The target is a PRC-barrel domain-containing protein from Candidatus Thermoplasmatota, possibly just one domain of it. The site is a stretch of strand and the loops beside it, mixing charged and hydrophobic side chains.

Target sequence: MEEASNSLIGKTVLNTKGTIIGIIEKSIKDAVSGEIVSVLIKPSKETNLQKYTVTELGEIIFPFASLSSVKDVVIIEETLN

The binder is a nanobody, which starts as: QVQLVESGGGLVQAGGSLRLSCAASGSNLKIVTMGWYRQAPGKQREVVATSGIGGGTSYADSVKGRFTISRDNDKNTVDLQMNNLKPEDTADYYCRALVDESPHSLFVYWGQGTQVTVSS

Structure prediction before any mutation:
Amino acid sequence: MEEASNSLIGKTVLNTKGTIIGIIEKSIKDAVSGEIVSVLIKPSKETNLQKYTVTELGEIIFPFASLSSVKDVVIIEETLN
Amino acid sequence: QVQLVESGGGLVQAGGSLRLSCAASGSNLKIVTMGWYRQAPGKQREVVATSGIGGGTSYADSVKGRFTISRDNDKNTVDLQMNNLKPEDTADYYCRALVDESPHSLFVYWGQGTQVTVSS
């Protein structure tokens, strides 16, 4: 049974060019409000981690407010600036 | 539930030192990251220093060389040694812990904050 906060877990993450970045494995939530602050993405082997903020465990951390969700995938925008 | 208690704040002259301490308590704590954040009046909260479970540390550029974070995983404490303090370091300092509490979520806990005032 899927909870609302788990709706992102397991979704494939793509950039705006359609490249597979990884899979969402966890969320980071504020303990008081319960709001999702960020997601943790397990990167694909081919993903260039230098473009992203990465945790000590090698997971990509990305702000929840910057995500777009379309069915089974999540799209992140990579800023050229 | 996780509870964070900060101590060590106060008033200090520029060039002085302070040591902040934060203790985490609770049952079966699985703390991934502990760190210090600060918020000056009228500004957004910013990261000062973090310490990960593997011993990795990170510092804001504005405090590198002056502040040192240290973590004791046995006591679940994190300290921030602040040297050569400047008036721009004046802020409320908050302890933050990222805790692994469920299969799909990490949870962010904040302390109540401790005030640091650096007089010129």

Numbering runs sequentially along each chain, not by an antibody scheme. All structures and binding effects here come from computation, not measurement.

At the start, the binder's CDR3 loop pairs backbone to backbone with target Ser27, Lys29 and Ala31, while CDR2 hydrogen-bonds to target Glu56. Each round changes binder residues in the template, the best design so far.

Round 1. What happens on changing phenylalanine 107 to valine? This CDR3 ring rests against target Lys29 and Ala31.

Result: The variant is a far poorer predicted binder, with no reliable placement on the target, and is dropped. Valine is probably too short to cover the surface that the ring covers.

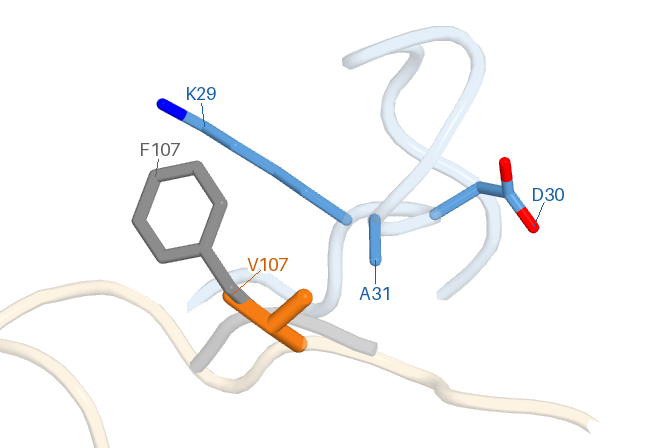
Phenylalanine 107 to valine by target Lys29, Asp30 and Ala31, with the old side chain gray, the new one orange and the target blue. These views use one predicted model apiece and draw its polar contacts as dashes; only those that persist from model to model count as bonds in the text.

Round 2. How does the design fare with valine 32 to arginine and glycine 56 to serine? Val32, in CDR1, has no lasting target contact; the backbone of Gly56, in CDR2, hydrogen-bonds to target Glu56.

Result: The pair greatly outperforms in silico and becomes the template. Arg32 forms a salt bridge with target Glu59 and lies against Leu57, though near the like-charged Lys26. Ser56 keeps the backbone bond and adds hydrogen bonding and packing with Glu56. Binder Ser105 loses its bonds to target Ser27 and Lys29. Both changes plausibly suit this acidic patch.

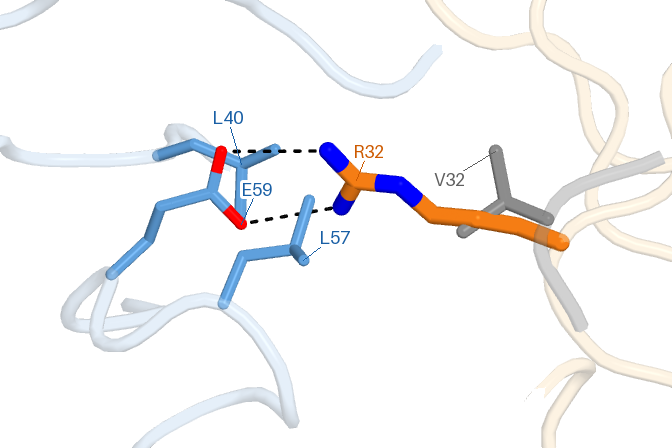
Valine 32 to arginine, with target Leu40, Leu57 and Glu59.

Round 3. What about glycine 54 to threonine with serine 102 to arginine? Gly54, in CDR2, only grazes target Glu56, as Ser102, in CDR3, does Lys26.

Result: The predicted effect is neutral, and the template stays. Thr54 hydrogen-bonds to and packs against Glu56, but binder Ser56 loses its backbone bond and packing there, perhaps an even trade. Arg102 finds no stable partner.

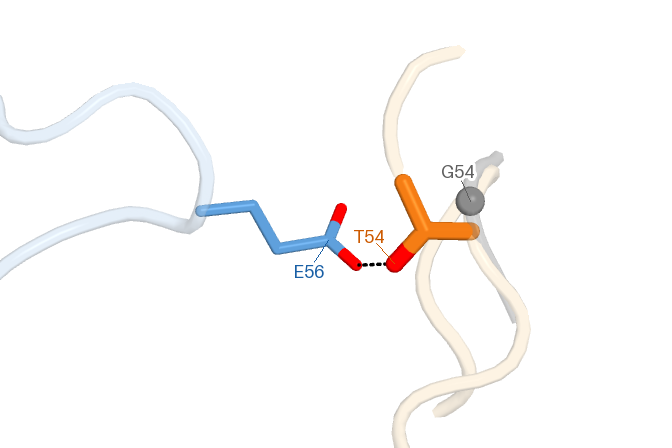
Glycine 54 to threonine, with target Glu56.

Round 4. What does glycine 52 to threonine do? This CDR2 glycine also just brushes target Glu56.

Result: The change is predicted to be harmless, but is not kept. Thr52 gains a hydrogen bond and packing with Glu56, while binder Ser56 again gives up its backbone bond and packing. The two seem to compete for the same glutamate.

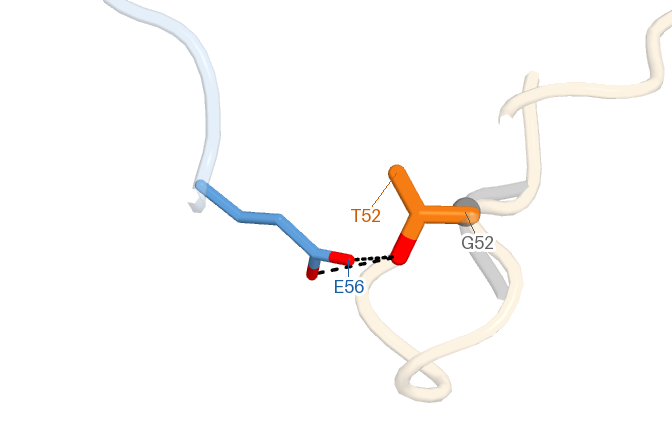
Glycine 52 to threonine, with target Glu56.

Round 5. What follows from arginine 32 to serine? The arginine pairs with target Glu59, touches Leu57 and sits near Lys26.

Result: This is predicted to weaken binding, so Arg32 stays. Ser32 makes no lasting contact, and the salt bridge from binder Asp100 to target Lys26 also goes. Arginine's reach and charge appear to be worth more than any repulsion from Lys26.

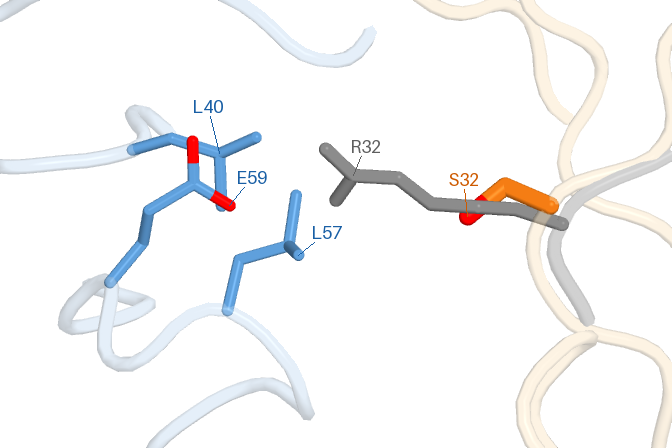
Arginine 32 to serine, with target Leu40, Leu57 and Glu59.

Round 6. How does proline 103 to valine turn out? This CDR3 proline hardly meets target Lys26.

Result: Predicted binding is about the same, and the proline stays. Val103 only skims target Glu25 and Lys26, so neither side chain seems to contribute much.

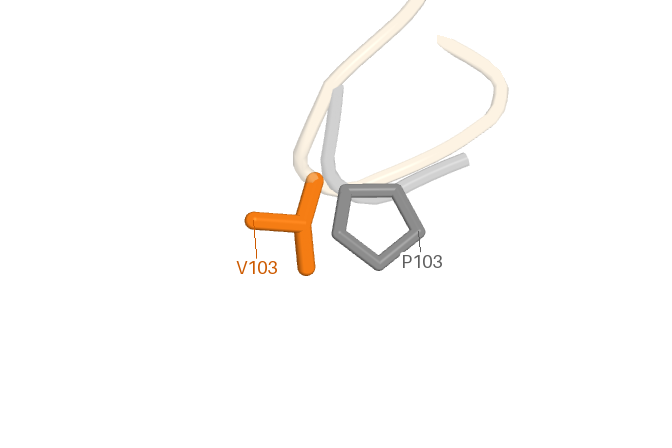
Proline 103 to valine, with no target residue near enough to draw.

Round 7. What comes of glycine 55 to leucine with serine 105 to asparagine? Gly55, in CDR2, grazes target Glu56; Ser105, in CDR3, leans on Lys29.

Result: The pair performs like the template in silico and is set aside. Leu55 remains marginal, while Asn105 keeps the packing and hydrogen-bonds to target Ser27 and Lys29. The contacts do not explain why these bonds bring no gain.

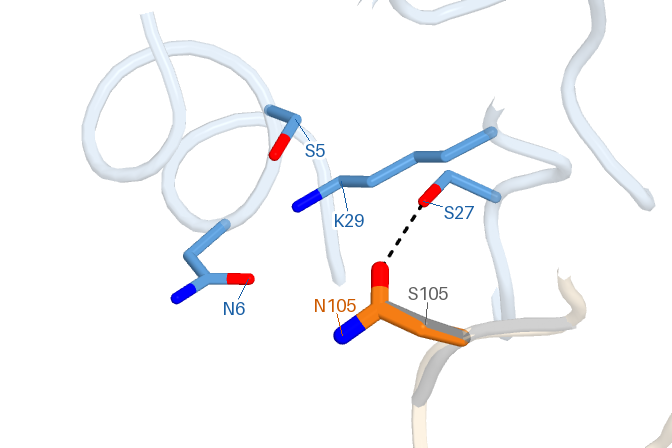
Serine 105 to asparagine, with target Ser5, Asn6, Ser27 and Lys29.

Round 8. What is the effect of glycine 54 to leucine? The glycine has only a glancing contact with target Glu56.

Result: Leucine is predicted to strengthen binding and joins the template. It packs against Glu56 and bonds to it through the backbone. Unlike the Thr54 variant, this one leaves binder Ser56's contacts intact, which may be why it gains.

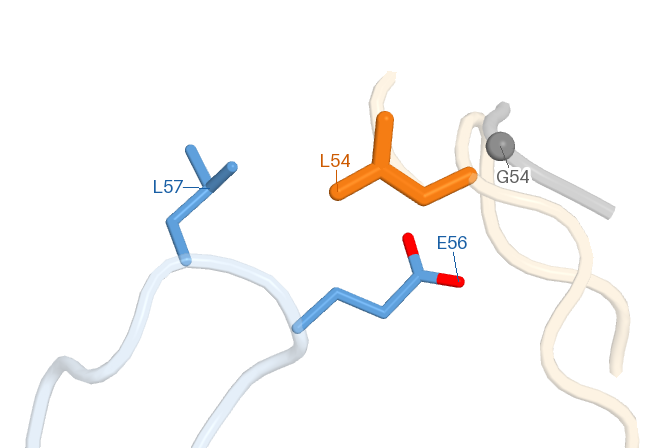
Glycine 54 to leucine, with target Glu56 and Leu57.

Round 9. And isoleucine 53 to leucine? This CDR2 residue hydrogen-bonds to target Glu56 through its backbone.

Result: The predicted effect is negligible, leaving the template as it is. The bond persists, as expected when the side chain takes no part in it, though binder Arg32 slips off target Leu57.

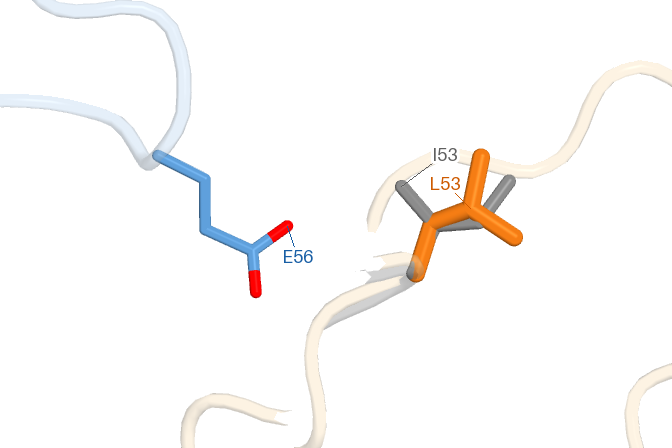
Isoleucine 53 to leucine, with target Glu56.

Round 10. What happens with arginine 32 to methionine and leucine 106 to proline? Arg32 bridges to target Glu59 and touches Leu57. Leu106, in CDR3, nestles against target Lys26, Ile28 and Leu40, its backbone paired with Ser27 and Lys29.

Result: The variant underperforms severely in silico, with no dependable bound model, and is discarded. Methionine cannot form a salt bridge, and proline lacks the backbone NH needed for strand pairing. Either could be responsible.

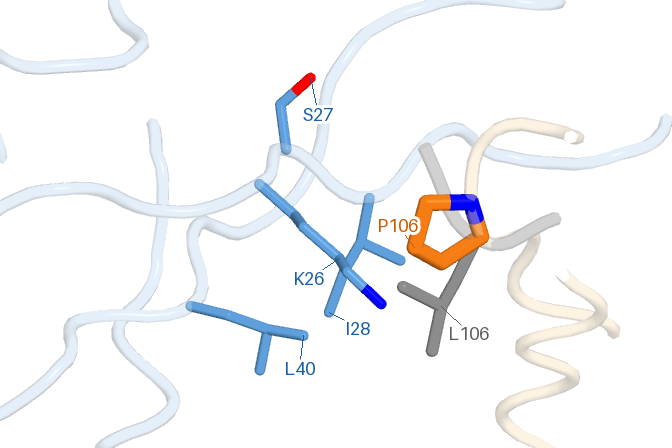
Leucine 106 to proline, with target Lys26, Ser27, Ile28 and Leu40.

Round 11. How does leucine 106 to arginine fare? The leucine lies against target Lys26, Ile28 and Leu40 and bonds to the strand's backbone.

Result: The change is predicted to be harmful, and leucine stays. Arg106 keeps the backbone pairing, touches Ile28 and Leu40, and forms a salt bridge with target Glu59; binder Pro103 gains a backbone bond to Lys26. But binder Arg32 loses its Glu59 bridge, and Leu98 leaves target Ile28. The new arginine apparently takes over an existing partner while disturbing hydrophobic packing.

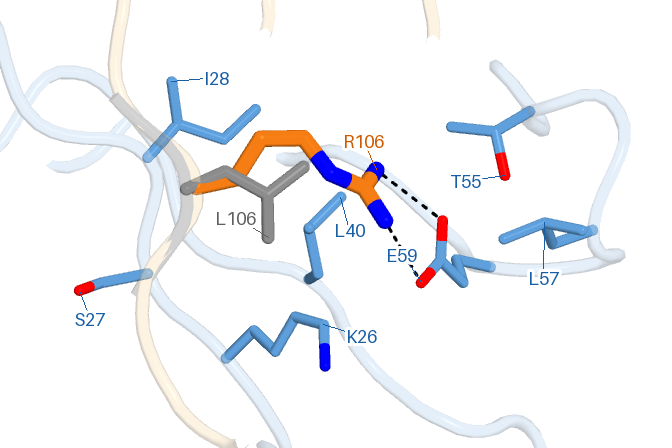
Leucine 106 to arginine, with target Lys26, Ser27, Ile28, Leu40, Thr55, Leu57 and Glu59.

Round 12. What about glycine 55 to tyrosine, serine 105 to threonine and leucine 106 to threonine? Gly55's backbone now bonds to target Glu56, Ser105 touches Lys29, and Leu106 covers Lys26, Ile28 and Leu40.

Result: The predicted effect is strongly negative, and none is kept. Tyr55 loses the backbone bond, while Thr105 still meets Lys29. Thr106 holds the strand pairing but packs only against Ile28. Binder Arg32 and Leu98 lose their packing on target Leu57 and Ile28, respectively. Thinner hydrophobic contact is a likely cause, though no single change can be blamed.

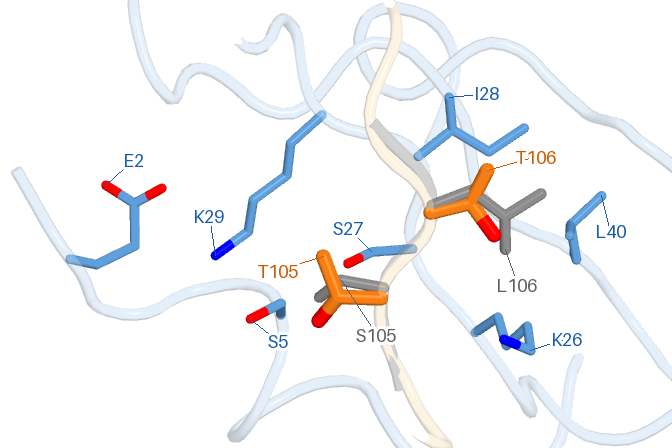
Leucine 106 to threonine and serine 105 to threonine, with target Glu2, Ser5, Lys26, Ser27, Ile28, Lys29 and Leu40.

Round 13. What does serine 102 to alanine do? The serine barely reaches target Lys26.

Result: Predicted binding holds level, and the template stands. Alanine is just as peripheral, suggesting that the hydroxyl does little here.

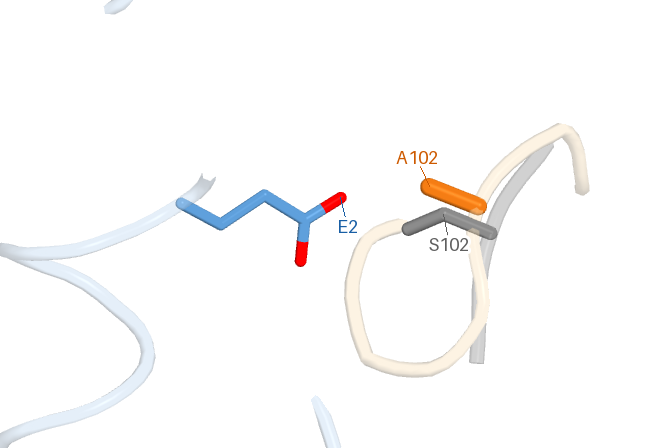
Serine 102 to alanine, with target Glu2.

Round 14. What comes of threonine 33 to arginine, isoleucine 53 to leucine and aspartate 100 to glutamate? Thr33, in CDR1, has no consistent contact. Ile53's backbone bonds to target Glu56, and Asp100, in CDR3, forms a salt bridge with target Lys26.

Result: This is a better predicted binder, and all three changes enter the template. Arg33 grazes Glu56, while Leu53 and Glu100 preserve the earlier bonds. Binder Pro103 gains a backbone bond to Lys26, and Ser105 comes off target Lys29. Leu53 was neutral alone, so added positive charge near Glu56 or glutamate's longer reach may matter, but neither is tested separately.

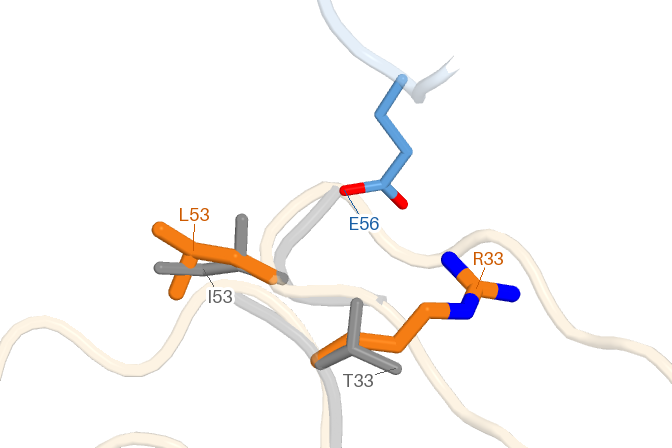
Isoleucine 53 to leucine and threonine 33 to arginine, with target Glu56.

Round 15. How does valine 108 to leucine turn out? This CDR3 residue pairs its backbone with target Lys29 and Ala31.

Result: The swap is predicted to be harmless but is not adopted. Leu108 keeps the pairing and adds packing against target Ile28 and Val37 to no evident benefit, so the backbone may be what counts here.

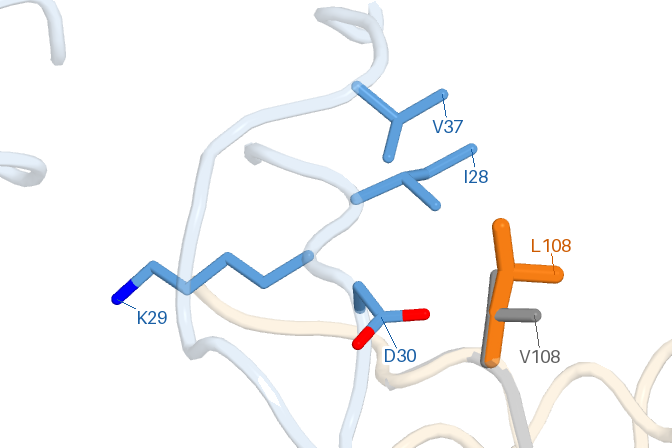
Valine 108 to leucine, with target Ile28, Lys29, Asp30 and Val37.

Round 16. What follows from serine 56 to histidine, phenylalanine 107 to methionine and valine 108 to lysine? Ser56 hydrogen-bonds to and packs against target Glu56. Phe107 covers target Lys29 and Ala31, and Val108 pairs with their backbone.

Result: The set is predicted to weaken binding sharply and is dropped; no convincing complex emerges. Losing the Phe107 ring echoes round 1, but a bulky histidine by Glu56 or a lysine near hydrophobic Ile28 could also contribute.

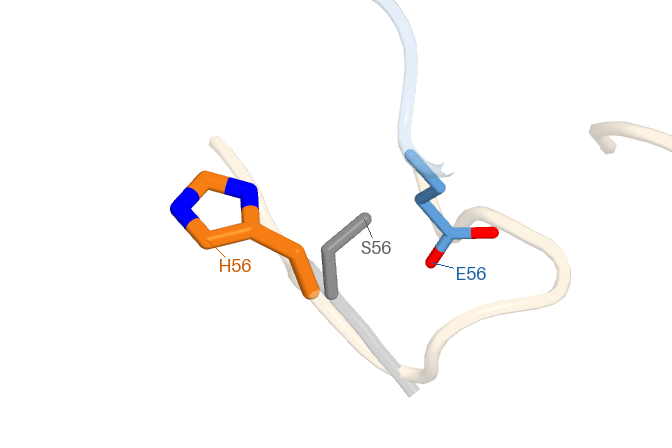
Serine 56 to histidine by target Glu56, with the variant laid onto the template's pose.

Round 17. What happens with histidine 104 to tyrosine, leucine 106 to histidine and tyrosine 109 to phenylalanine, all in CDR3? His104 packs against target Ile9 and bonds to the backbone of Glu25 and Ser27. Leu106 sits on target Lys26, Ile28 and Leu40, and Tyr109 on Ala31.

Result: The variant underperforms heavily in silico, with its position on the target uncertain, so the template remains. A polar ring at 106 may fit the hydrophobic patch poorly, though the other changes could share the blame.

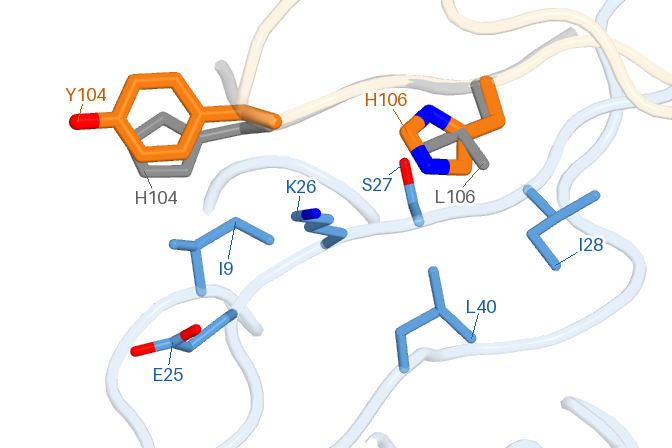
Leucine 106 to histidine and histidine 104 to tyrosine, with target Ile9, Glu25, Lys26, Ser27, Ile28 and Leu40.

Round 18. What is the effect of serine 56 to threonine? The serine packs against and hydrogen-bonds to target Glu56.

Result: The predicted effect is neutral, and serine stays. Threonine makes the same contacts, presumably because it also offers a small hydroxyl side chain.

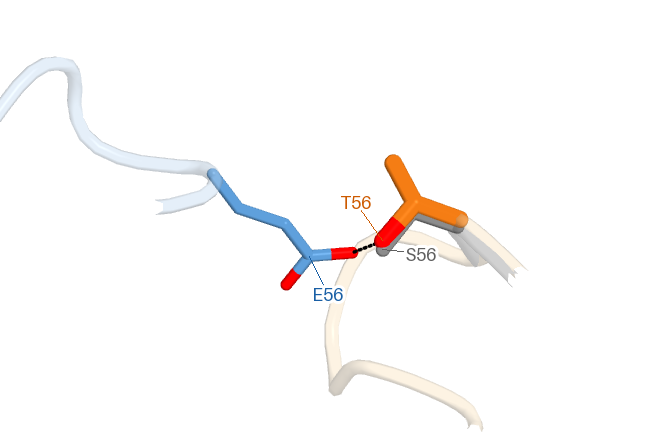
Serine 56 to threonine, with target Glu56.

The best design overall is the template from round 14, carrying Arg32, Arg33, Leu53, Leu54, Ser56 and Glu100. It is a far better predicted binder than the start, with a confidently modelled interface.

Final sequence: QVQLVESGGGLVQAGGSLRLSCAASGSNLKIRRMGWYRQAPGKQREVVATSGLLGSTSYADSVKGRFTISRDNDKNTVDLQMNNLKPEDTADYYCRALVEESPHSLFVYWGQGTQVTVSS

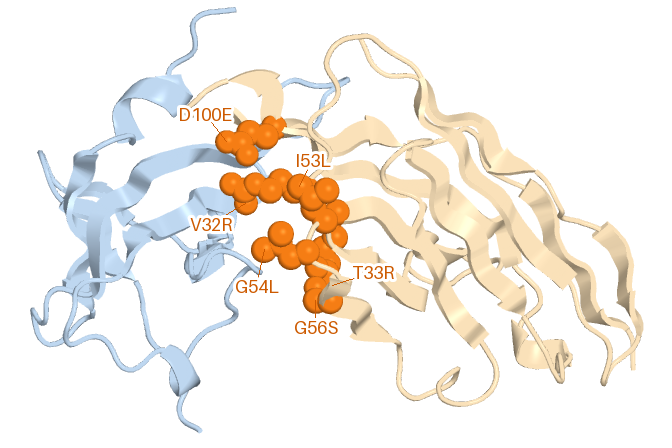
The final complex, with the target pale blue, the binder pale orange and side chains that differ from the start as orange spheres.

For this target, the predictions favor a CDR3 that pairs with the backbone of target Ser27, Lys29 and Ala31, with leucine at binder position 106 against target Ile28 and Leu40, and phenylalanine at 107 over Lys29 and Ala31. Binder Leu98, His104 and Tyr109 flank this core, and either valine or leucine serves at 108.

Around it, they favor arginine at binder position 32 for target Glu59 and an acidic residue at 100 for target Lys26. Target Glu56 is best met by CDR2 backbone bonds, leucine at binder position 54, and serine or threonine at 56. Binder positions 102 and 103 look tolerant.

The predictions argue against shrinking Phe107 or Arg32 and against putting proline, polar or charged residues at 106. They give no reward to new contacts that merely take a target partner away from another binder residue.